The target is a transposase IS200-like domain-containing protein.

Target sequence: MTYVITFACYGCHLHGTDSGSVDRTQNLPGTATIEPNSKRSEQERSQMDQPPYHLDRVRRDAVLKAIQEVCSNRCWSLLAAHVRSNHVHTVVDGEISPELIMNSFKSYASRRLNCLRLDPRGRKRWARHGSTRWLWKPQHVSAAMQYVIAEQGDAMSVLDGEHPD

Starting binder: MTLEEMREFMRKAVKEGSLESMKKVRKEFYKFKEEQAEENEDDEELDEEFNELHREFYKEYDKFQ

The two are predicted to dock like this:
């Protein structure tokens, strides 16, 4: 089954929460509804015991490789991926729930990030939940892939992967 | 089959809780989805209902994975 899966870095909201880098909410199947909310961002910072986590180029490339690795290991088809500075978008085909897929992505990504030895021990990296959506129509899949690959502003760590048959 | 009939079929299998019943329902749900994908234009209400049914089903099916 094909899903669009989005998850954020620790202390970061999906879209519109900070200093000028804004991904607009799209009316795409599987895109989380994300509202800009400066009050929510302040409340989350006041409850945090670590600063927000961000991905530089080296970290983004490691996260992208981790996503490819887990998809290869689990025989999931990775159709698109885009690792940005504070969140990750994927379009993936797999036979399990998208929540289990997302947890595997976070786990493999954290392991590869540990191997870089750029973060202190015990660094929180991922927000607790994310957005998952089942793309049950071919046009939903095509729209989600276009959104992930082409409609995120400046490209960062991007994979245009396997296309659906 | 109607969406209501599919929903009832799924909930009955969840109540039974056997892997065999869940696999049978999963097969029927995907067949039903393919039929709807061919015949219907984009329908946001149907899309929301399918995502809800899918989440409800996999909440139980994941216990066998």
């Amino acid at each position: 089954m094909t899903y669009v899966i989005t998850f954020a870095c620790y202390g970061c909201h999906l879209h519109g929460t900070d200093s000028g880098s804004v991904d607009r909410t799209q009316n795409l199947p599987g895109t989380a509804t994300i509202e800009p909310n400066s009050k929510r961002s302040e409340q989350e910072r006041s409850q945090m015991d670590q600063p927000p986590y961000h991905l530089d180029r080296v970290r983004r490339d490691a996260v992208l490789k981790a996503i490819q690795e887990v998809c290869s290991n689990r025989c999931w088809s990775l159709l698109a991926a885009h690792v940005r500075s504070n969140h990750v978008h994927t379009v993936v085909d797999g036979e399990i729930s998208p929540e289990l897929i997302m947890n595997s992505f976070k786990s493999y990504a954290s392991r590869r990030l540990n191997c870089l030895r750029l973060d202190p021990r015990g660094r929180k990296r991922w927000a607790r939940h994310g957005s998952t959506r089942w793309l049950w129509k071919p046009q939903h899949v095509s729209a989600a892939m276009q959104y992930v690959i082409a409609e995120q502003g400046d490209a960062m760590s991007v994979l245009d992967g396997e296309h659906p048959d | 089959m109607t969406l209501e009939e599919m929903r009832e079929f799924m909930r009955k299998a969840v109540k039974e809780g056997s892997l065999e019943s869940m696999k049978k329902v999963r097969k029927e749900f995907y067949k039903f989805k393919e039929e709807q994908a061919e015949e219907n234009e984009d329908d946001e209400e149907l899309d929301e209902e399918f995502n809800e049914l899918h989440r409800e089903f996999y909440k139980e099916y994941d216990k066998f994975q």

All structures and binding outcomes here are computed, not measured.

The first variant, K33L/R55Y, is a far poorer predicted binder than the starting design, which remains the template. In the template, the binder's Lys33 lies against target Trp134 and Trp136, and its Arg55 hydrogen-bonds to the backbone of target Thr132. The variant cannot be placed reliably on the target, so its contacts offer no explanation.

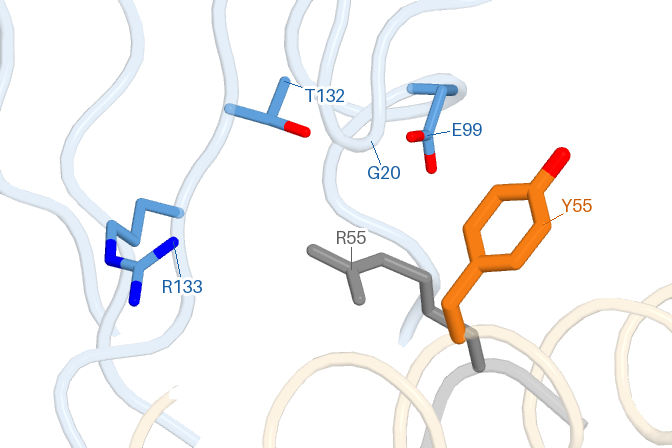
R55Y near target Gly20, Glu99, Thr132 and Arg133, with the old side chain gray, the new one orange and target residues blue. In every panel, a dashed line is a polar contact in that particular model; the text counts only contacts that most of the models share.

With E41P/H54N, predicted affinity decreases sharply. Pro41 keeps the binder loop's backbone hydrogen bond to target Lys137, but neighboring Asp42 loses its bond to target His140. Asn54 still hydrogen-bonds to target Tyr3, without packing against it as histidine does. Proline may restrict the loop awkwardly, though the two mutations are not separated.

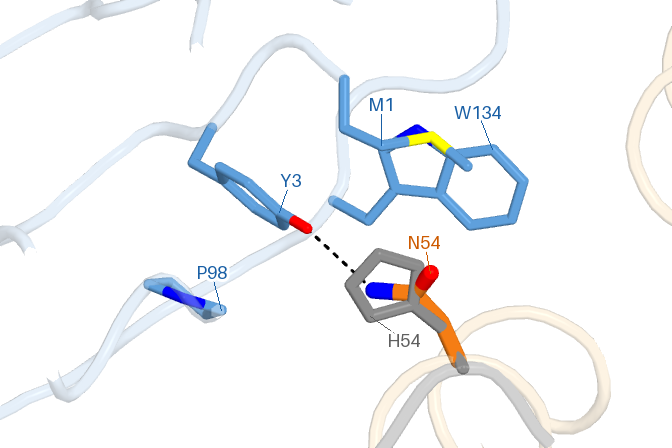
H54N with target Met1, Tyr3, Pro98 and Trp134.

F29Y/K33R is computed to be unfavorable. Tyr29 adds a contact with target Met1, but Arg33 touches only Trp136 of the target's tryptophan pair, and binder Arg55 loses its backbone partner. Since the charge at 33 is conserved, lysine's fit against both rings may be what is missed.

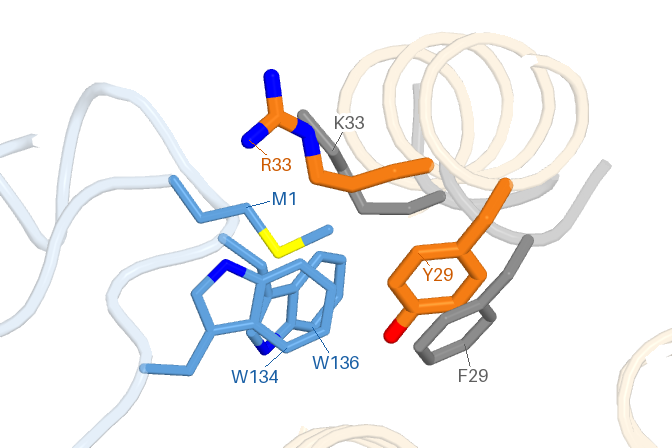
F29Y/K33R with target Met1, Trp134 and Trp136.

F50M/H54N is a better predicted binder and becomes the template. Met50 touches target Trp134 and Trp136, as phenylalanine does, and Asn54 retains the hydrogen bond to target Tyr3. Although binder Arg55 loses its bond, Phe29 now reaches target Met1, and Tyr58 both packs against and hydrogen-bonds to target Glu95. Less bulky side chains may let the binder's third helix settle more comfortably. H54N also appears in the much poorer E41P/H54N, so its partner mutation seems to matter.

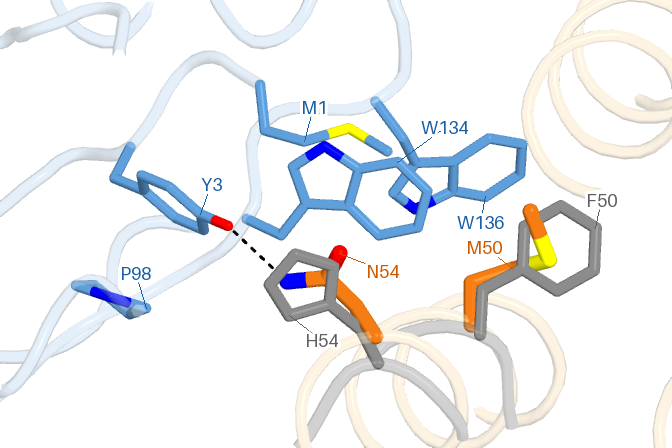
F50M/H54N with target Met1, Tyr3, Pro98, Trp134 and Trp136.

Y30F/K33E is computed to be strongly unfavorable. It removes the hydroxyl through which binder Tyr30 bonds to target Glu95, and reverses the charge beside the target tryptophans. Electron-rich indole faces generally suit lysine better than glutamate, but with no dependable model of this complex, that explanation is tentative.

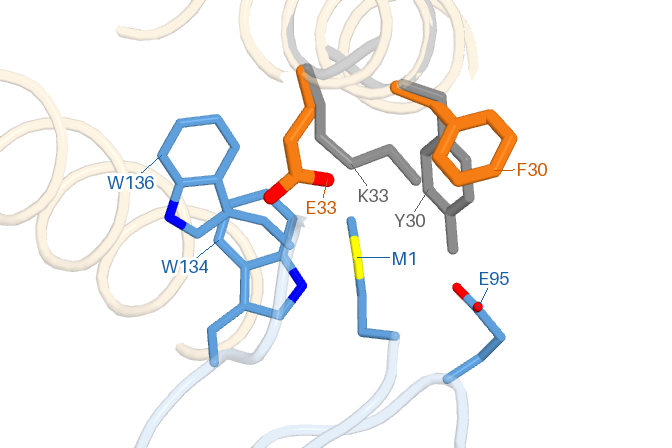
Y30F/K33E laid onto the template's pose, with target Met1, Glu95, Trp134 and Trp136.

Predicted affinity decreases with N54Y/Y58L. Tyr54 adds packing against target Tyr3, but Leu58 touches only target Pro98, whereas Tyr58 spans the target's Met1, Glu95, Ile96 and Ser97. Binder Asp62 also loses contacts. The shrunken footprint suggests that this patch prefers a broad aromatic ring at 58, though Tyr54 could contribute to the loss.

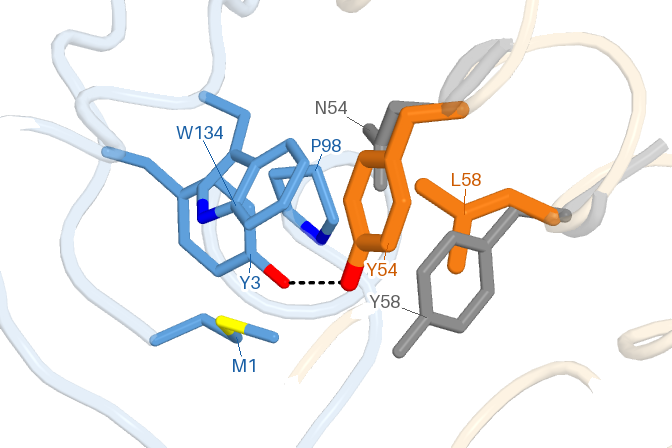
N54Y/Y58L with target Met1, Tyr3, Pro98 and Trp134, the template laid onto the new pose.

K33Q/D62N is a poorer predicted binder. Gln33 trades packing against target Trp136 for a hydrogen bond to its backbone. Asn62 keeps a hydrogen bond to target Ser97, but loses the bond to that residue's backbone and the packing against Ser97 and Leu100. Either neutral replacement could be responsible.

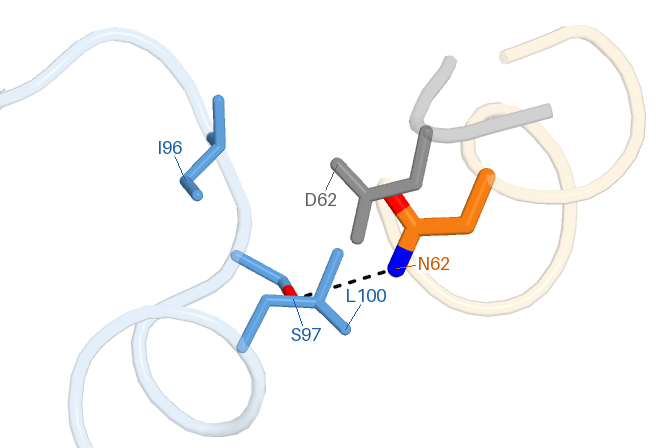
D62N with target Ile96, Ser97 and Leu100.

Y30K/N54P is computed to be unfavorable. Lys30 makes no lasting contact, giving up tyrosine's hold on target Met1 and Glu95. Pro54 touches target Met1 and Trp134 but no longer hydrogen-bonds to Tyr3. Proline also lacks the backbone NH that a helix needs, so it may disturb the binder's shape.

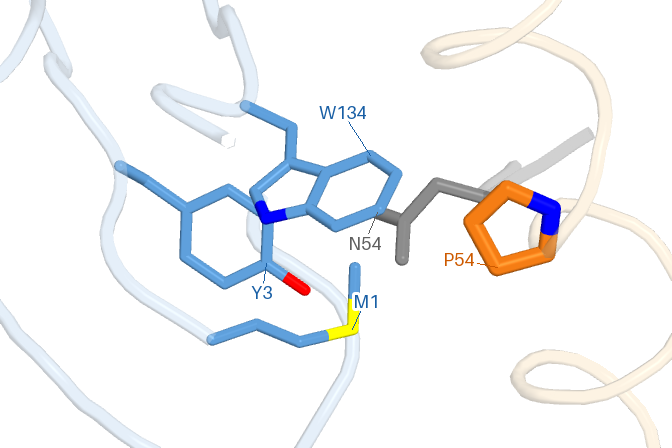
N54P with target Met1, Tyr3 and Trp134.

For K33Q/D47T, predicted affinity decreases greatly. Gln33 behaves as before, while Thr47 keeps a hydrogen bond to target Trp136 but cannot replace aspartate's salt bridge with target Arg133. Binder Tyr58 and Asp62 lose hydrogen bonds too. The drop is larger than for K33Q/D62N, which suggests that the charge at 47 is valuable.

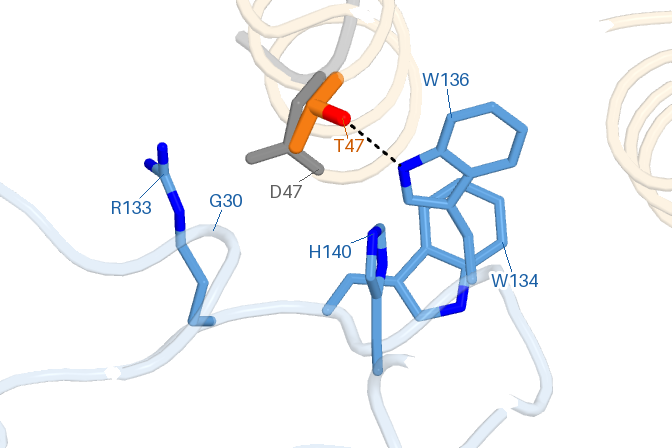
D47T with target Gly30, Arg133, Trp134, Trp136 and His140.

With E44D/Y58W, predicted affinity increases, and both mutations enter the template. Trp58 covers the same target patch as tyrosine, extends to target Pro98, and hydrogen-bonds to target Tyr3 instead of Glu95. An indole offers more surface while still carrying a donor. Binder residue 44 has no stable contact in either form, so Trp58 is the likelier contributor, although it is not tested alone.

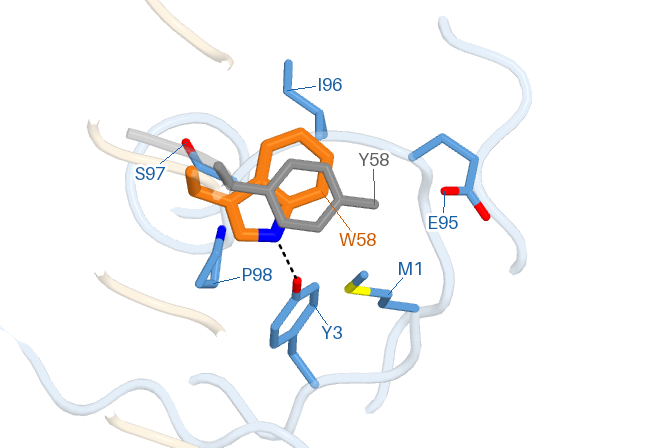
Y58W with target Met1, Tyr3, Glu95, Ile96, Ser97 and Pro98.

E38D/N54P is a much poorer predicted binder. Binder residue 38 stays out of the interface. Pro54 again rests against target Met1 and Trp134, and binder Trp58 loses its bond to target Tyr3. New contacts elsewhere, including a salt bridge from Arg55 to target Glu99, do not compensate. Both replacements are weaker helix formers, which may explain the cost.

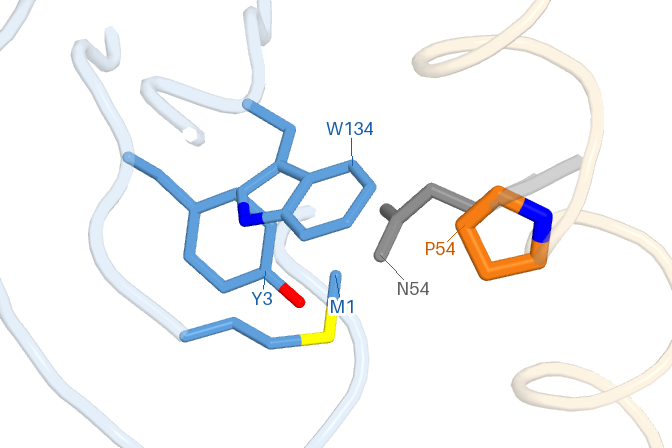
N54P beside target Met1, Tyr3 and Trp134.

M50F/N54H, which restores two starting residues, is computed to be unfavorable. Phe50 touches both target tryptophans and His54 adds packing against target Tyr3, but binder Ala37 and Asn40 lose their contacts with target Trp136 and Lys137, respectively. The predicted preference for the Met50 and Asn54 pair therefore holds with Trp58 present.

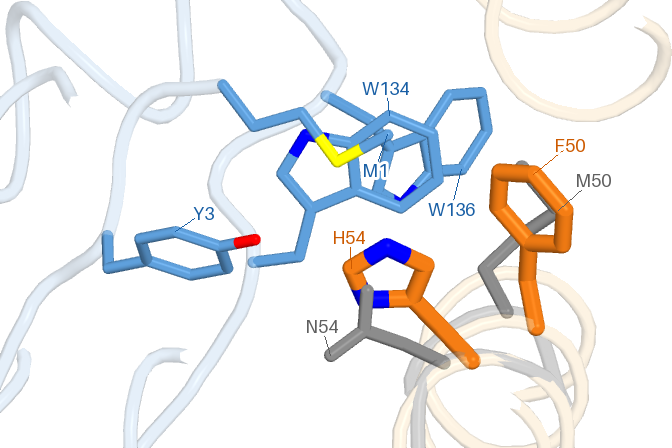
M50F/N54H with target Met1, Tyr3, Trp134 and Trp136, the template laid onto the new pose.

D42L/E48W leaves predicted affinity about the same, and the template is kept. Leu42 replaces a salt bridge to target Lys137 with packing, while Trp48 gives up the bridge to target Arg133 and finds no regular partner. These two ion pairs appear dispensable, perhaps because water competes for them and binder Asp47 still pairs with Arg133.

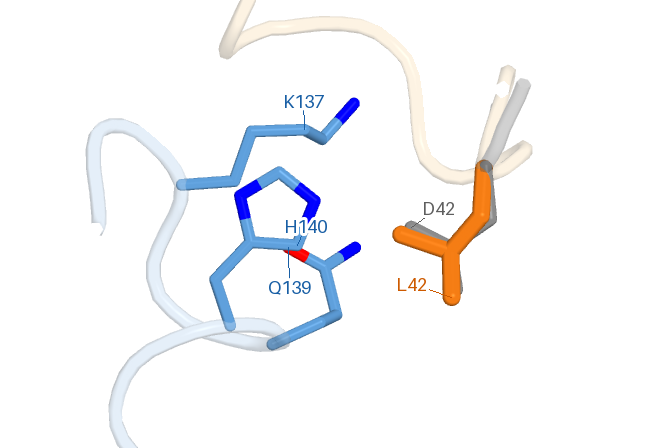
D42L with target Lys137, Gln139 and His140, the template laid onto the new pose.

F29I/D47P is computed to be highly unfavorable. Ile29 keeps contact with target Trp134 but not Met1. Pro47 leans on target Trp136, losing both the hydrogen bond to it and the salt bridge with Arg133, and the contacts of the preceding binder loop rearrange. This again points to Asp47, though proline's backbone effects may add to the damage.

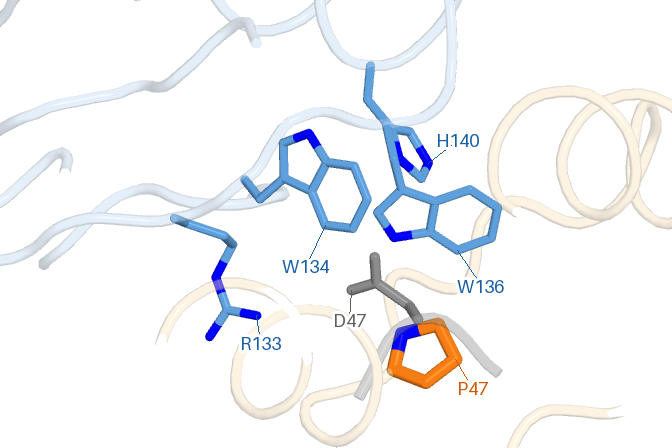
D47P with target Arg133, Trp134, Trp136 and His140.

F29M/N51Q is computed to be favorable and becomes the template. Met29 stays on target Trp134 while leaving Met1. Like asparagine, Gln51 packs against target Arg133 and Trp134 and hydrogen-bonds to the Trp134 backbone. Binder Asn54 gains packing against target Tyr3, and Arg55 no longer sits close to the like charge of target Arg133. Reduced repulsion might help, but other contacts are lost and there is no clear explanation.

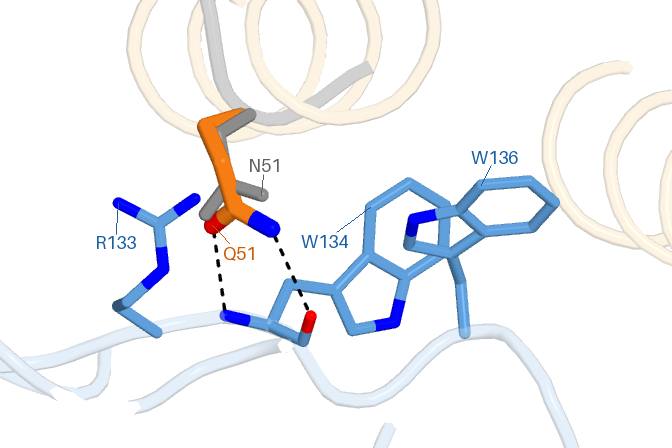
N51Q with target Arg133, Trp134 and Trp136, the previous binder laid onto the new pose.

Predicted affinity decreases steeply with E48D/M50F. Asp48 keeps the salt bridge to target Arg133, and Phe50 still touches both target tryptophans. Elsewhere, however, binder Leu46 leaves target Trp136, Asn54 leaves target Tyr3, and Arg55 again approaches target Arg133. A rigid ring at 50 or a shorter acid at 48 may shift how the helix sits.

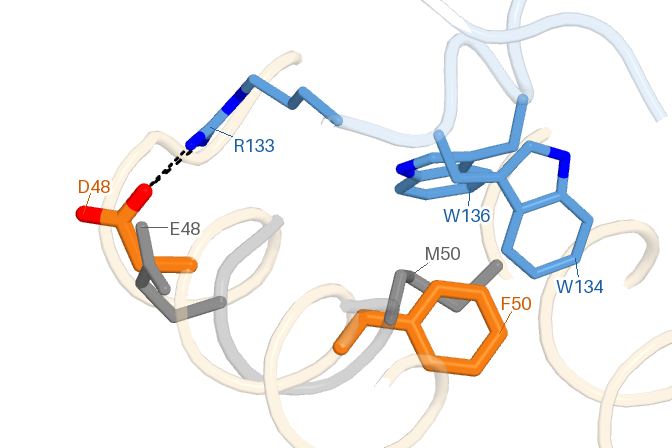
E48D/M50F with target Arg133, Trp134 and Trp136.

M50L/N54F is a far poorer predicted binder. Leu50 reaches target Trp136 but not Trp134, which also loses binder Met29. Phe54 spreads over target Met1, Tyr3, Pro98 and Trp134 at the expense of the hydrogen bond to Tyr3. Its wider contact apparently cannot offset the thinner packing around Trp134, or is itself a poor fit.

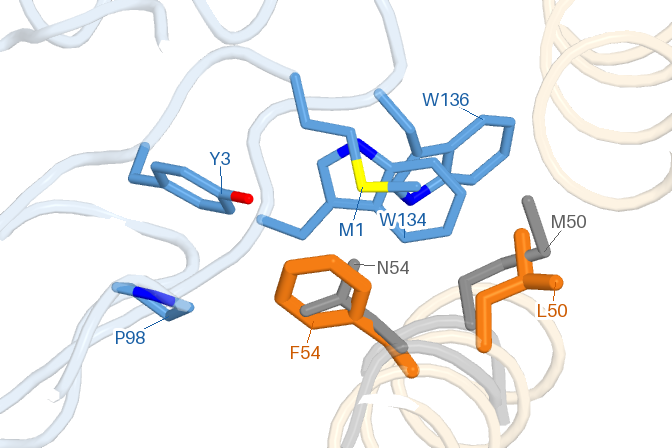
M50L/N54F with target Met1, Tyr3, Pro98, Trp134 and Trp136.

N54F/D62N is computed to be very unfavorable. Phe54 makes the same broad contacts and Asn62 keeps a hydrogen bond to target Ser97, but binder Trp58 loses its bond to target Tyr3 and its packing against Glu95. The phenyl ring may crowd Trp58, a helical turn away, although D62N also appears in another unfavorable variant.

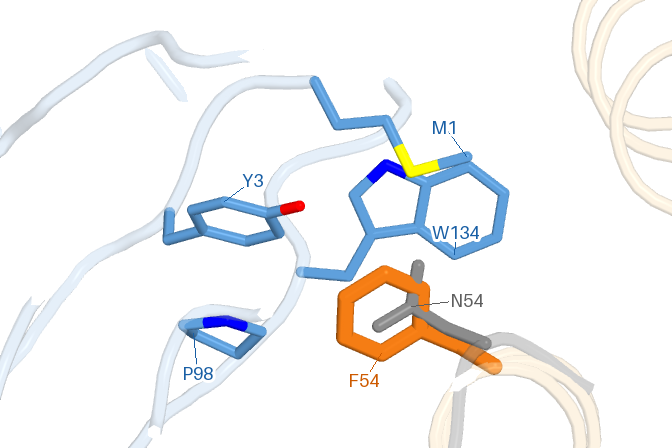
N54F with target Met1, Tyr3, Pro98 and Trp134.

With E48M/N54L, predicted affinity is essentially unchanged, so the template stays. Met48 drops the salt bridge to target Arg133, again suggesting that it is optional. Leu54 packs against target Met1, Tyr3 and Trp134 without a hydrogen bond, so moderate hydrophobic bulk may be able to substitute for asparagine's polar contact.

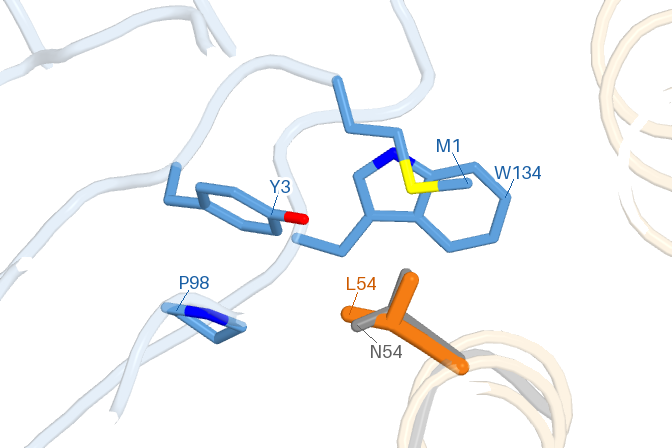
N54L with target Met1, Tyr3, Pro98 and Trp134.

The best design overall is F29M/E44D/F50M/N51Q/H54N/Y58W, a far better predicted binder than the start, with a confidently modelled interface.

Final sequence: MTLEEMREFMRKAVKEGSLESMKKVRKEMYKFKEEQAEENEDDDELDEEMQELNREFWKEYDKFQ

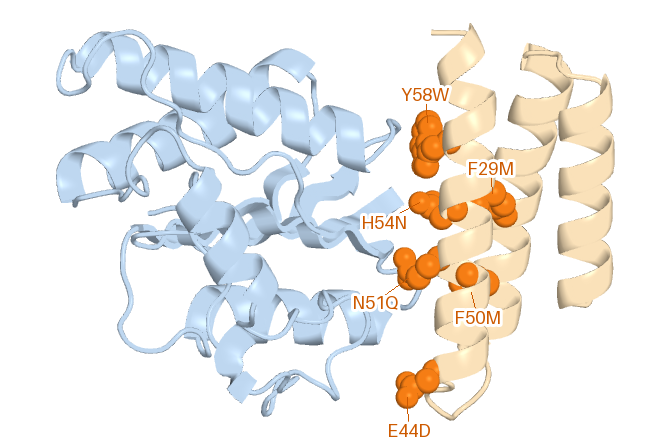
The final complex, with the target pale blue, the binder pale orange and side chains that differ from the start as orange spheres.

The predictions favor a binder that surrounds target Trp134 and Trp136 with flexible side chains: methionine at 29 and 50, and lysine at 33. They also favor aspartate at 47 to pair with target Arg133, and an amide at 51, glutamine in the best design, to bond to the target strand's backbone. At the other end, they favor tryptophan at 58 against target Tyr3 and Glu95 through Pro98, aspartate at 62 beside target Ser97, and tyrosine at 30 against target Met1 and Glu95. Binder position 54 suits a modest side chain such as asparagine or leucine, while the acids at 42 and 48 look replaceable.

The predictions argue against proline at 41, 47 or 54, aromatic rings at 50 or 54, leucine at 50 or 58, and the tested replacements for Lys33 and Asp47. Because the mutations come in pairs, each single-position preference is an inference.